Engineer: This site on a DUF1311 domain-containing protein from Burkholderiaceae mixes greasy methionine, valine and leucine side chains with charged groups and a threonine-rich loop. How does a helical minibinder cover the nonpolar part while giving the polar groups suitable partners?

The target is: MRFPLVSAAALAFLSAPAWSAQSDCMTTATTQQAMNACAGQKLKASDQQLNTTYNALLAKTSKPGGEQLRKAQRAWVAWRDAQCQFDTLGTRQGSVNPMVYTLCVNDLTQQQTKHLAAQLHCEEGDLSCGGQ

The 83-residue starting binder is: MTEEEEDREEFEMYFARFKEPQRQIAASAGDTSAAARQARKDYRDQSNYFVQQARKYLRRIGGTEEEQREFERALDERRRRNQ

Computed backbone of the complex, before any changes:
């Protein structure tokens, strides 16, 4: 059967954006444990997108620009984690906390990806695109 | 999918789900054990999170007056049940 080769062709990947919207794990998660796992899946995907965007931007920076970008990103990660720990203190002792903490981190990660992505498309002379 | 379409799907998802933990709270109302009190707190926290997310996304999409009234009616009902 063409089963192994066709599935490896990854033709389903051509429709990945549509399936992710229709298969949101949060709509089917019925337990807090399942919702916690779903939050982890969302963060993993957002982390991957951030890393892709960050590496693409790093490749476009000058040597001094790249060093500054690395320094800024390290500081941002530390801030992100601390901010979400503060924002979710009210549930720290409960089973909801892994979900709300992880989704806080996910939201901030998506915002950072948008920020870095805007810098991928800088025109010459754009003052908001330093370091390139 | 546009950012507004994504935000509307998020609103609909969280708005549909905030009542689930409320039913669990009601189902355990007579149980005074420490475990039951903790479970009700966890369900309350879960419901509050869903409401906060639904409100956030409703603001981002600029929901219709009908959507805003329906949301507020659902919140008023939740408040009355929690009294």
């Amino acid at each position: 059967m063409r089963f192994p080769l066709v599935s490896a062709a990854a033709l389903a990947f051509l429709s990945a954006p549509a399936w992710s919207a229709q298969s949101d794990c949060m709509t089917t998660a019925t337990t807090q444990q399942a919702m916690n796992a779903c939050a982890g899946q969302k963060l993993k995907a957002s982390d991957q997108q951030l890393n892709t965007t960050y590496n693409a931007l790093l490749a476009k920076t000058s040597k001094p620009g790249g060093e500054q970008l690395r320094k800024a990103q390290r500081a941002w990660v530390a801030w992100r984690d601390a901010q979400c720990q503060f924002d979710t203190l009210g549930t720290r002792q409960g089973s909801v906390n892994p979900m709300v903490y992880t989704l806080c981190v996910n939201d901030l990660t998506q915002q950072q990806t948008k920020h870095l992505a805007a810098q991928l498309h800088c025109e010459e002379g754009d003052l908001s695109c330093g370091g390139q | 999918m546009t950012e507004e379409e994504e935000d509307r799907e998020e609103f609909e998802m969280y708005f549909a789900r905030f009542k689930e933990p409320q039913r669990q709270i009601a189902a355990s109302a007579g149980d005074t054990s420490a475990a039951a009190r903790q479970a009700r707190k966890d369900y309350r926290d879960q419901s509050n999170y869903f409401v906060q997310q639904a409100r956030k996304y409703l603001r981002r999409i600029g929901g219709t007056e009908e959507e805003q009234r329906e949301f507020e009616r659902a919140l008023d009902e939740r408040r009355r049940r929690n009294q």

Analyst: Every structure and binding effect here comes from computation, not measurement. At the start, the binder's second helix lays Y49 against target M99, V100 and L103, and F50 against target M35, while its first helix runs past target M26. Each step is compared with the baseline, the best design up to that point.

Engineer: The first step is D42L+Y49G+F50R. It replaces both of those aromatics, along with binder D42, which hydrogen-bonds to target S95.

Analyst: The combination is predicted to be deleterious and is dropped. No reliable bound arrangement emerges. Removing one ring and putting a charge in place of the other probably spoils the nonpolar packing, but no single mutation can be blamed.

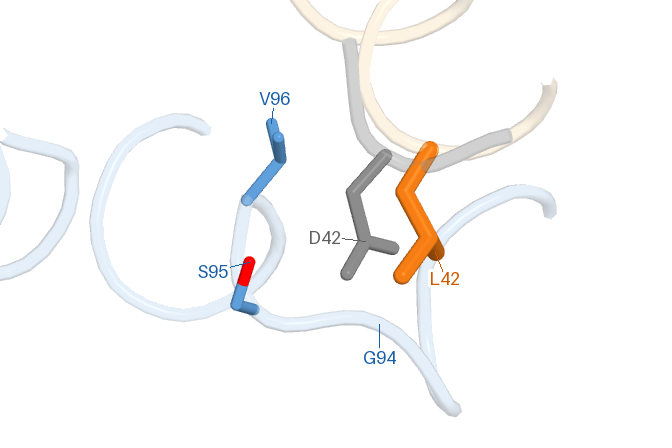
D42L is overlaid on the earlier pose near target G94, S95 and V96, with the old side chain gray, the new one orange and target residues blue. Throughout, dashed lines are the polar contacts of just the one model drawn; the description keeps to bonds found in a majority of the models.

Engineer: What about R17A? This arginine in the first helix hydrogen-bonds to the backbone of target M26 and A29.

Analyst: It is predicted to be beneficial and becomes the baseline. Alanine only grazes target M26 and T27, but the binder shifts. Its E6 gains a salt bridge with target K114, its E20 meets target T30 and its F50 reaches target M26, although its D45 leaves target T91. A small side chain seems to permit a fit worth more than the lost hydrogen bonds.

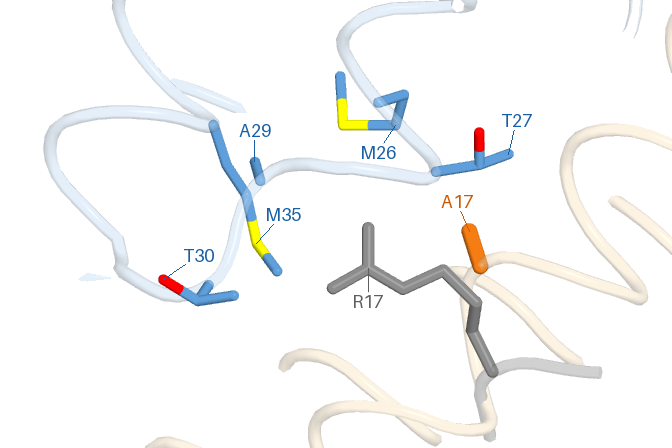
R17A is shown with target M26, T27, A29, T30 and M35.

Engineer: E10K reverses a charge on the same helix. The glutamate lies near target D24 in the starting design and has no stable partner in the baseline.

Analyst: The reversal is predicted to be beneficial, so it is carried forward with R17A. The lysine forms a salt bridge with target D107 and a hydrogen bond to target Q110. A positive, hydrogen-donating tip probably suits this acidic neighborhood better than another carboxylate.

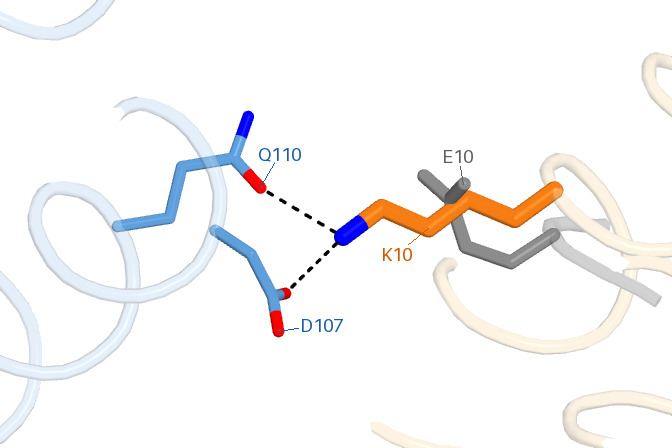
E10K appears beside target D107 and Q110.

Engineer: And E72Q, in the third helix, where the glutamate makes no lasting target contact?

Analyst: That is predicted to be neutral, and the baseline stays. Glutamine finds no partner either, so this charge probably lies too far away to matter.

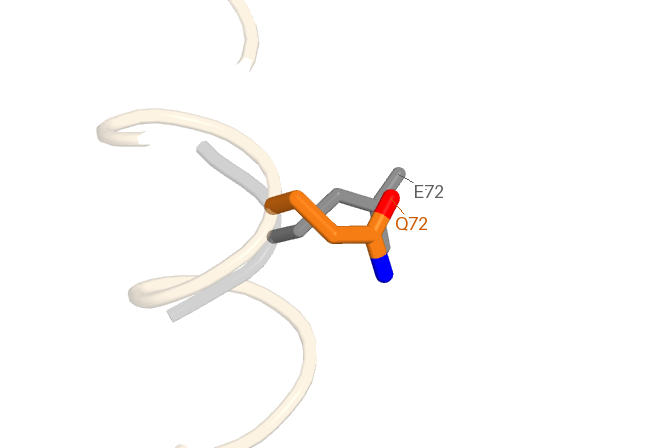
E72Q is shown with no target residue close enough to draw.

Engineer: E12S shortens a first-helix residue that brushes target S20 and A21.

Analyst: It is predicted to be neutral and is not kept. Serine makes no stable contact, which suggests that the glutamate's light touch contributes little.

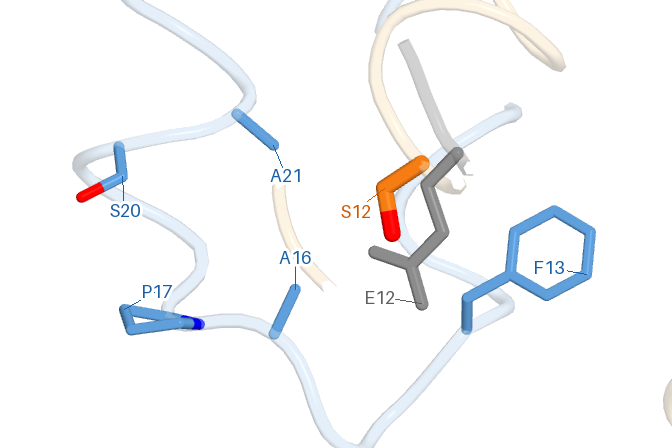
E12S is drawn with target F13, A16, P17, S20 and A21.

Engineer: How does P21A fare? The proline sits in the first helix without a steady target partner.

Analyst: This mutation is predicted to be deleterious, so proline stays. Alanine has no partner either, yet binder A16, E20 and Y49 lose their packing against target T27, T30 and M99, respectively. Alanine usually suits a helix better, but here proline may shape the helix in a way that positions other residues.

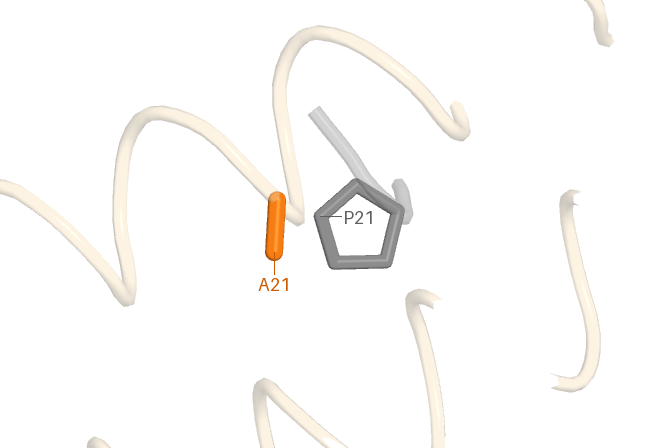
P21A is shown without target residues, none being near enough.

Engineer: E6R replaces the first-helix glutamate that pairs with target K114.

Analyst: The swap is predicted to be neutral and is left out. Arginine rests against target Q110, while binder E3 takes up a salt bridge with target K114. That neighboring acid may compensate for the lost pair.

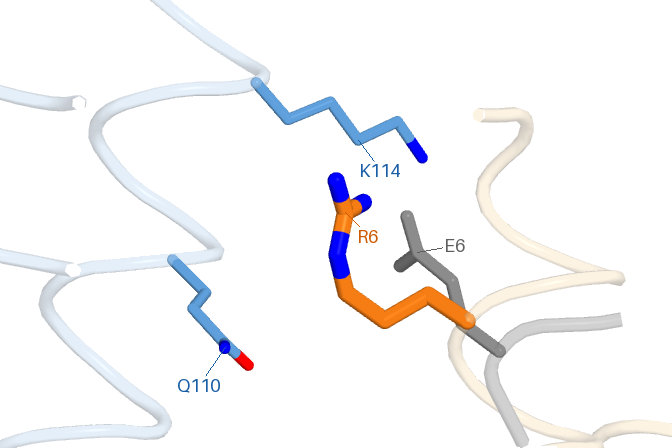
E6R appears with target Q110 and K114.

Engineer: Y49F removes the hydroxyl from the second-helix ring lying on target M99, V100 and L103.

Analyst: Its removal is predicted to be neutral, and tyrosine remains. Phenylalanine covers the same residues, so the ring appears to do the work on this nonpolar patch.

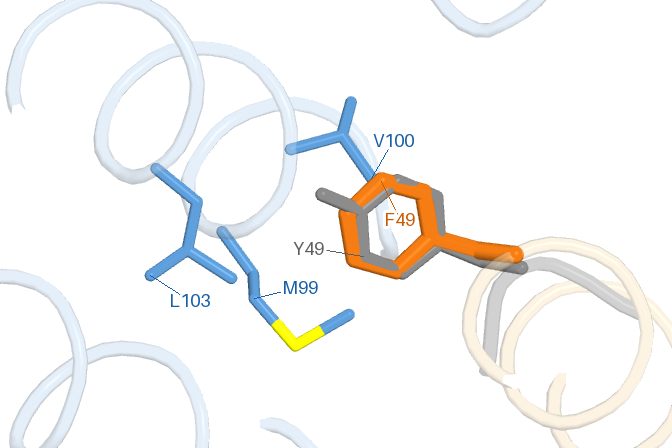
Y49F is shown against target M99, V100 and L103.

Engineer: What happens with E20S+D45Y+Y49L? Binder E20 touches target T30, binder D45 touches target V96, and Y49 covers the patch just described.

Analyst: Together they are predicted to be strongly deleterious and are discarded. The complex is too uncertain to assign contacts. Tyrosine might crowd target V96, and leucine might cover less surface than a ring, but this step cannot separate the effects.

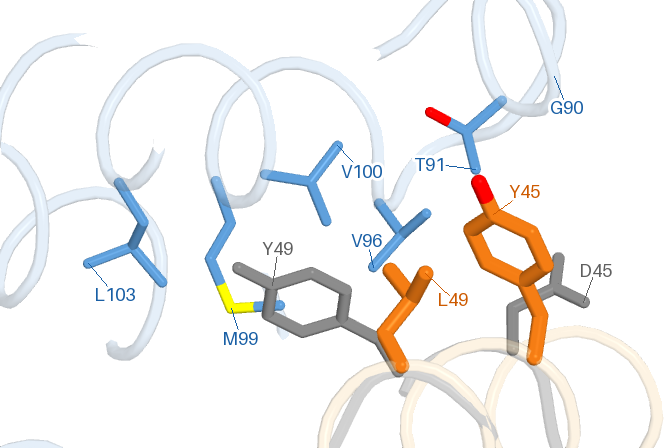
D45Y and Y49L are overlaid on the earlier pose with target G90, T91, V96, M99, V100 and L103.

Engineer: Then take D45H alone, at that second-helix contact with target V96.

Analyst: Histidine is predicted to be strongly deleterious, so aspartate is retained. The new side chain still lies against target V96, and the contacts do not explain the loss. Aspartate's small size or negative charge may matter.

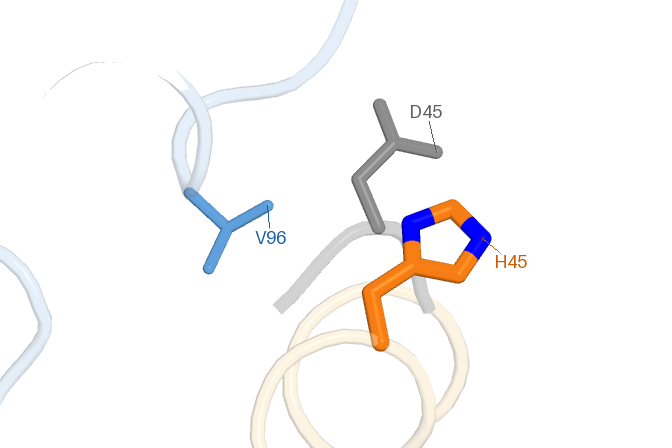
D45H is drawn next to target V96.

Engineer: A17Q changes the first-helix alanine, which in the current baseline rests on target M26.

Analyst: It is predicted to be strongly deleterious and is rejected. Glutamine hydrogen-bonds to the backbone of target M26 and touches target T27. However, binder K10 loses its salt bridge with target D107, and binder M13 and A16 come off target M26 and T27. The longer side chain probably props the helix away.

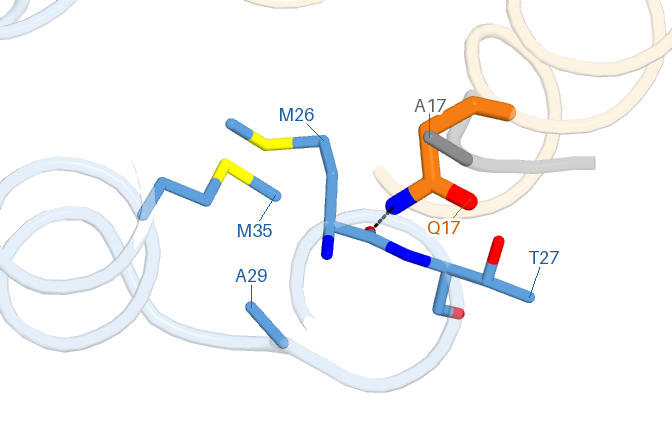
A17Q is shown among target M26, T27, A29 and M35.

Engineer: What about Y14L? That first-helix tyrosine only skims target L103.

Analyst: Leucine there is predicted to be strongly deleterious, and the baseline holds. It makes no steady target contact, and binder Y49 loses target M99. Those changes hardly explain so large an effect. The tyrosine may brace the binder's own helices or support the residues facing the target.

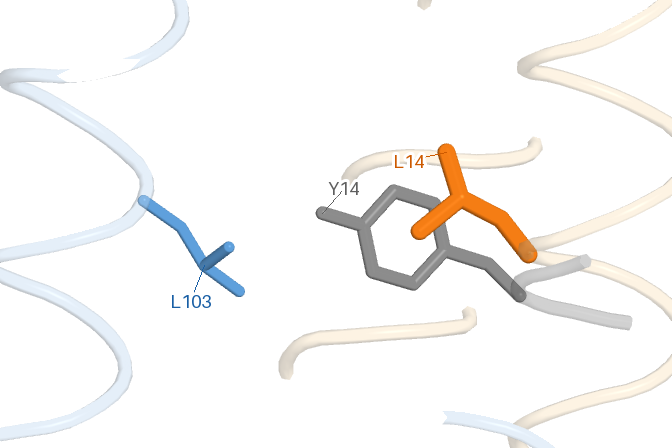
Y14L appears near target L103.

Engineer: A17I puts a branched, nonpolar side chain where alanine meets target M26.

Analyst: This is predicted to be strongly deleterious, so alanine stays. Isoleucine contacts target M26 and T27, but binder M13, A16 and E20 lose target M26, T27 and T30, respectively. Charged arginine, polar glutamine and greasy isoleucine all fare worse than alanine, which points to size as the constraint.

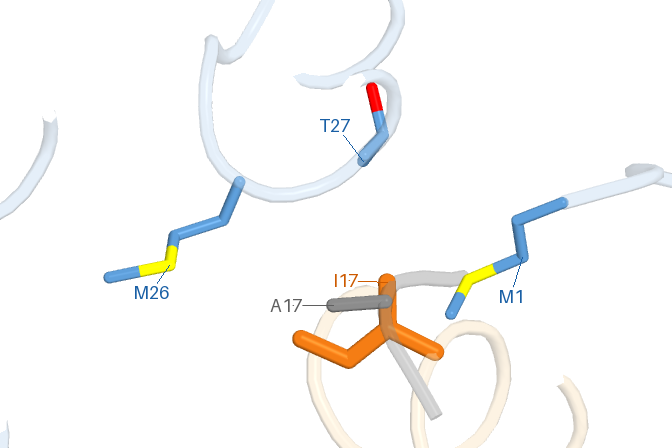
A17I is drawn with target M1, M26 and T27.

Engineer: K10Q replaces the lysine that engages target D107 and Q110 with an uncharged amide.

Analyst: The change is predicted to be deleterious and is not adopted. Glutamine holds neither partner. Since lysine outperforms both glutamate and glutamine, its advantage probably comes from making those interactions, beyond simply removing a negative charge.

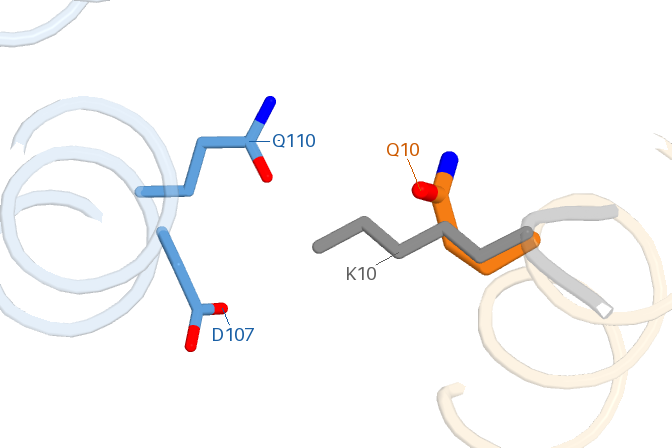
K10Q is shown beside target D107 and Q110.

Engineer: How about E12R+P21A+Q24R, all in the first helix? Binder E12 brushes target S20 and A21, while binder P21 and Q24 have no stable target contacts.

Analyst: The set is predicted to be beneficial, and all three enter the baseline. Binder R24 hydrogen-bonds to the backbone of target T27 and A29 and lies against target T30, whose backbone also gains a hydrogen bond from binder Y43. Binder R12 just grazes target A21, and the new alanine has no partner. Binder A16 and E20 give up their packing on target T27 and T30.

Arginine is well suited to reaching backbone carbonyls, so R24 is a plausible contributor, but it is never introduced alone. P21A is predicted to be deleterious by itself, so its cost seems to be outweighed or altered by its companions.

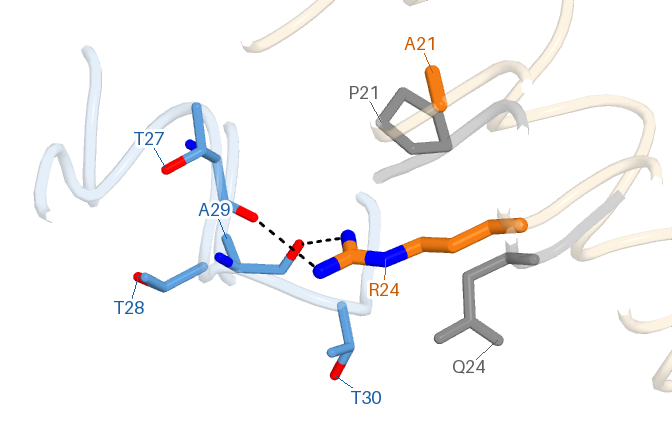
Q24R and P21A are shown with target T27, T28, A29 and T30, the old binder overlaid on the new pose.

Engineer: E20H changes a first-helix glutamate that now only lightly touches target T27.

Analyst: That one is predicted to be neutral and is not carried forward. Histidine hydrogen-bonds to the backbone of target T27 and A29 and sits against target T27 and T28, but binder R24 loses its bond to target T27. The two side chains may compete for the same backbone groups.

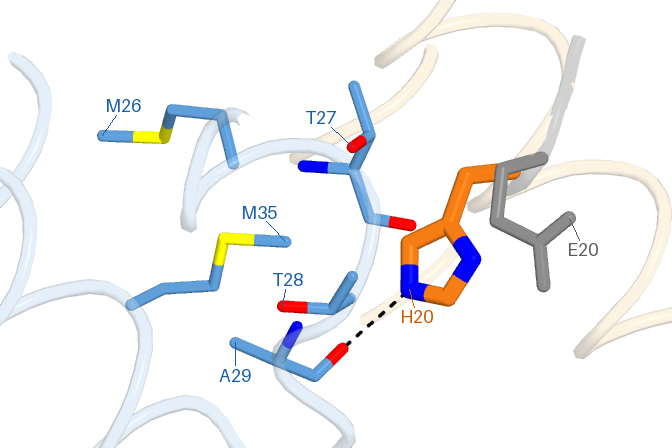
E20H appears with target M26, T27, T28, A29 and M35.

Engineer: And R12Q+Y43Q+F50Q? Binder R12 grazes target A21. On the second helix, Y43 bonds to the backbone of target T30, and F50 nestles among target M26, M35 and M99.

Analyst: These mutations are predicted to be strongly deleterious together, leaving the baseline unchanged. Binder Q12 and Q43 have no steady partners, and Q50 keeps only target M26. A polar amide is probably a poor substitute for a ring among methionines, though the other mutations may share the blame.

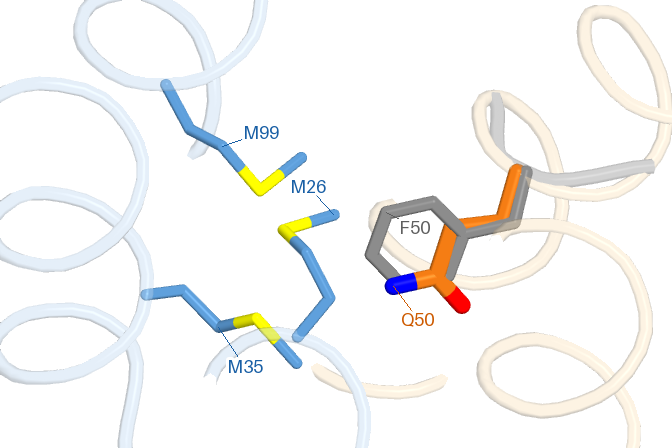
F50Q is drawn with target M26, M35 and M99.

Engineer: Which design comes out best overall?

Analyst: The one carrying E10K+E12R+R17A+P21A+Q24R. It is predicted to be far better than the start, and its interface is modelled with confidence.

Its sequence is: MTEEEEDREKFRMYFAAFKEAQRRIAASAGDTSAAARQARKDYRDQSNYFVQQARKYLRRIGGTEEEQREFERALDERRRRNQ

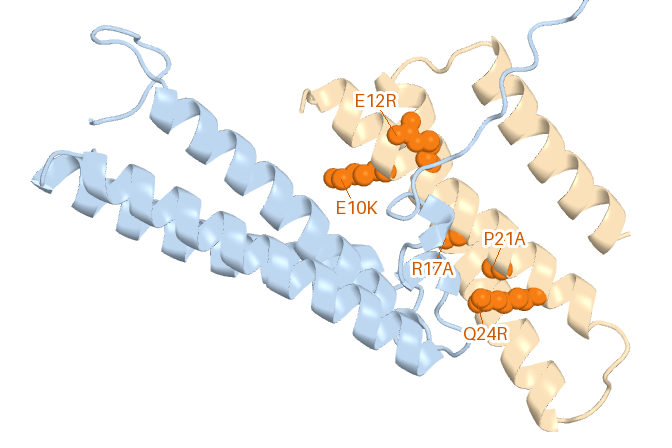
The whole final complex shows the target in pale blue and the binder in pale orange, with side chains that differ from the start as orange spheres.

Engineer: So what does this target want from a binder?

Analyst: The predictions favor an aromatic center on the second helix. Tyrosine or phenylalanine at binder position 49 covers target M99, V100 and L103. Binder F50 meets target M26, M35 and M99, although it is only ever changed in combination. On the first helix, they favor a small residue, alanine, at position 17, which apparently lets binder M13 settle onto target M26 as well.

Around that center, they favor lysine at binder position 10 for target D107 and Q110. The best design also offers R24 and Y43 to the target backbone from T27 to T30, and an acid, E6, to target K114. Its D42 and Q46 bond to target S95 and Q32, and its K56 and Y57 to target D107, though their separate contributions are untested.

The predictions argue against bulk at binder position 17, histidine in place of D45, leucine in place of Y14, and combinations that strip out the central rings. They favor a new contact only when it is worth more than the contacts it displaces.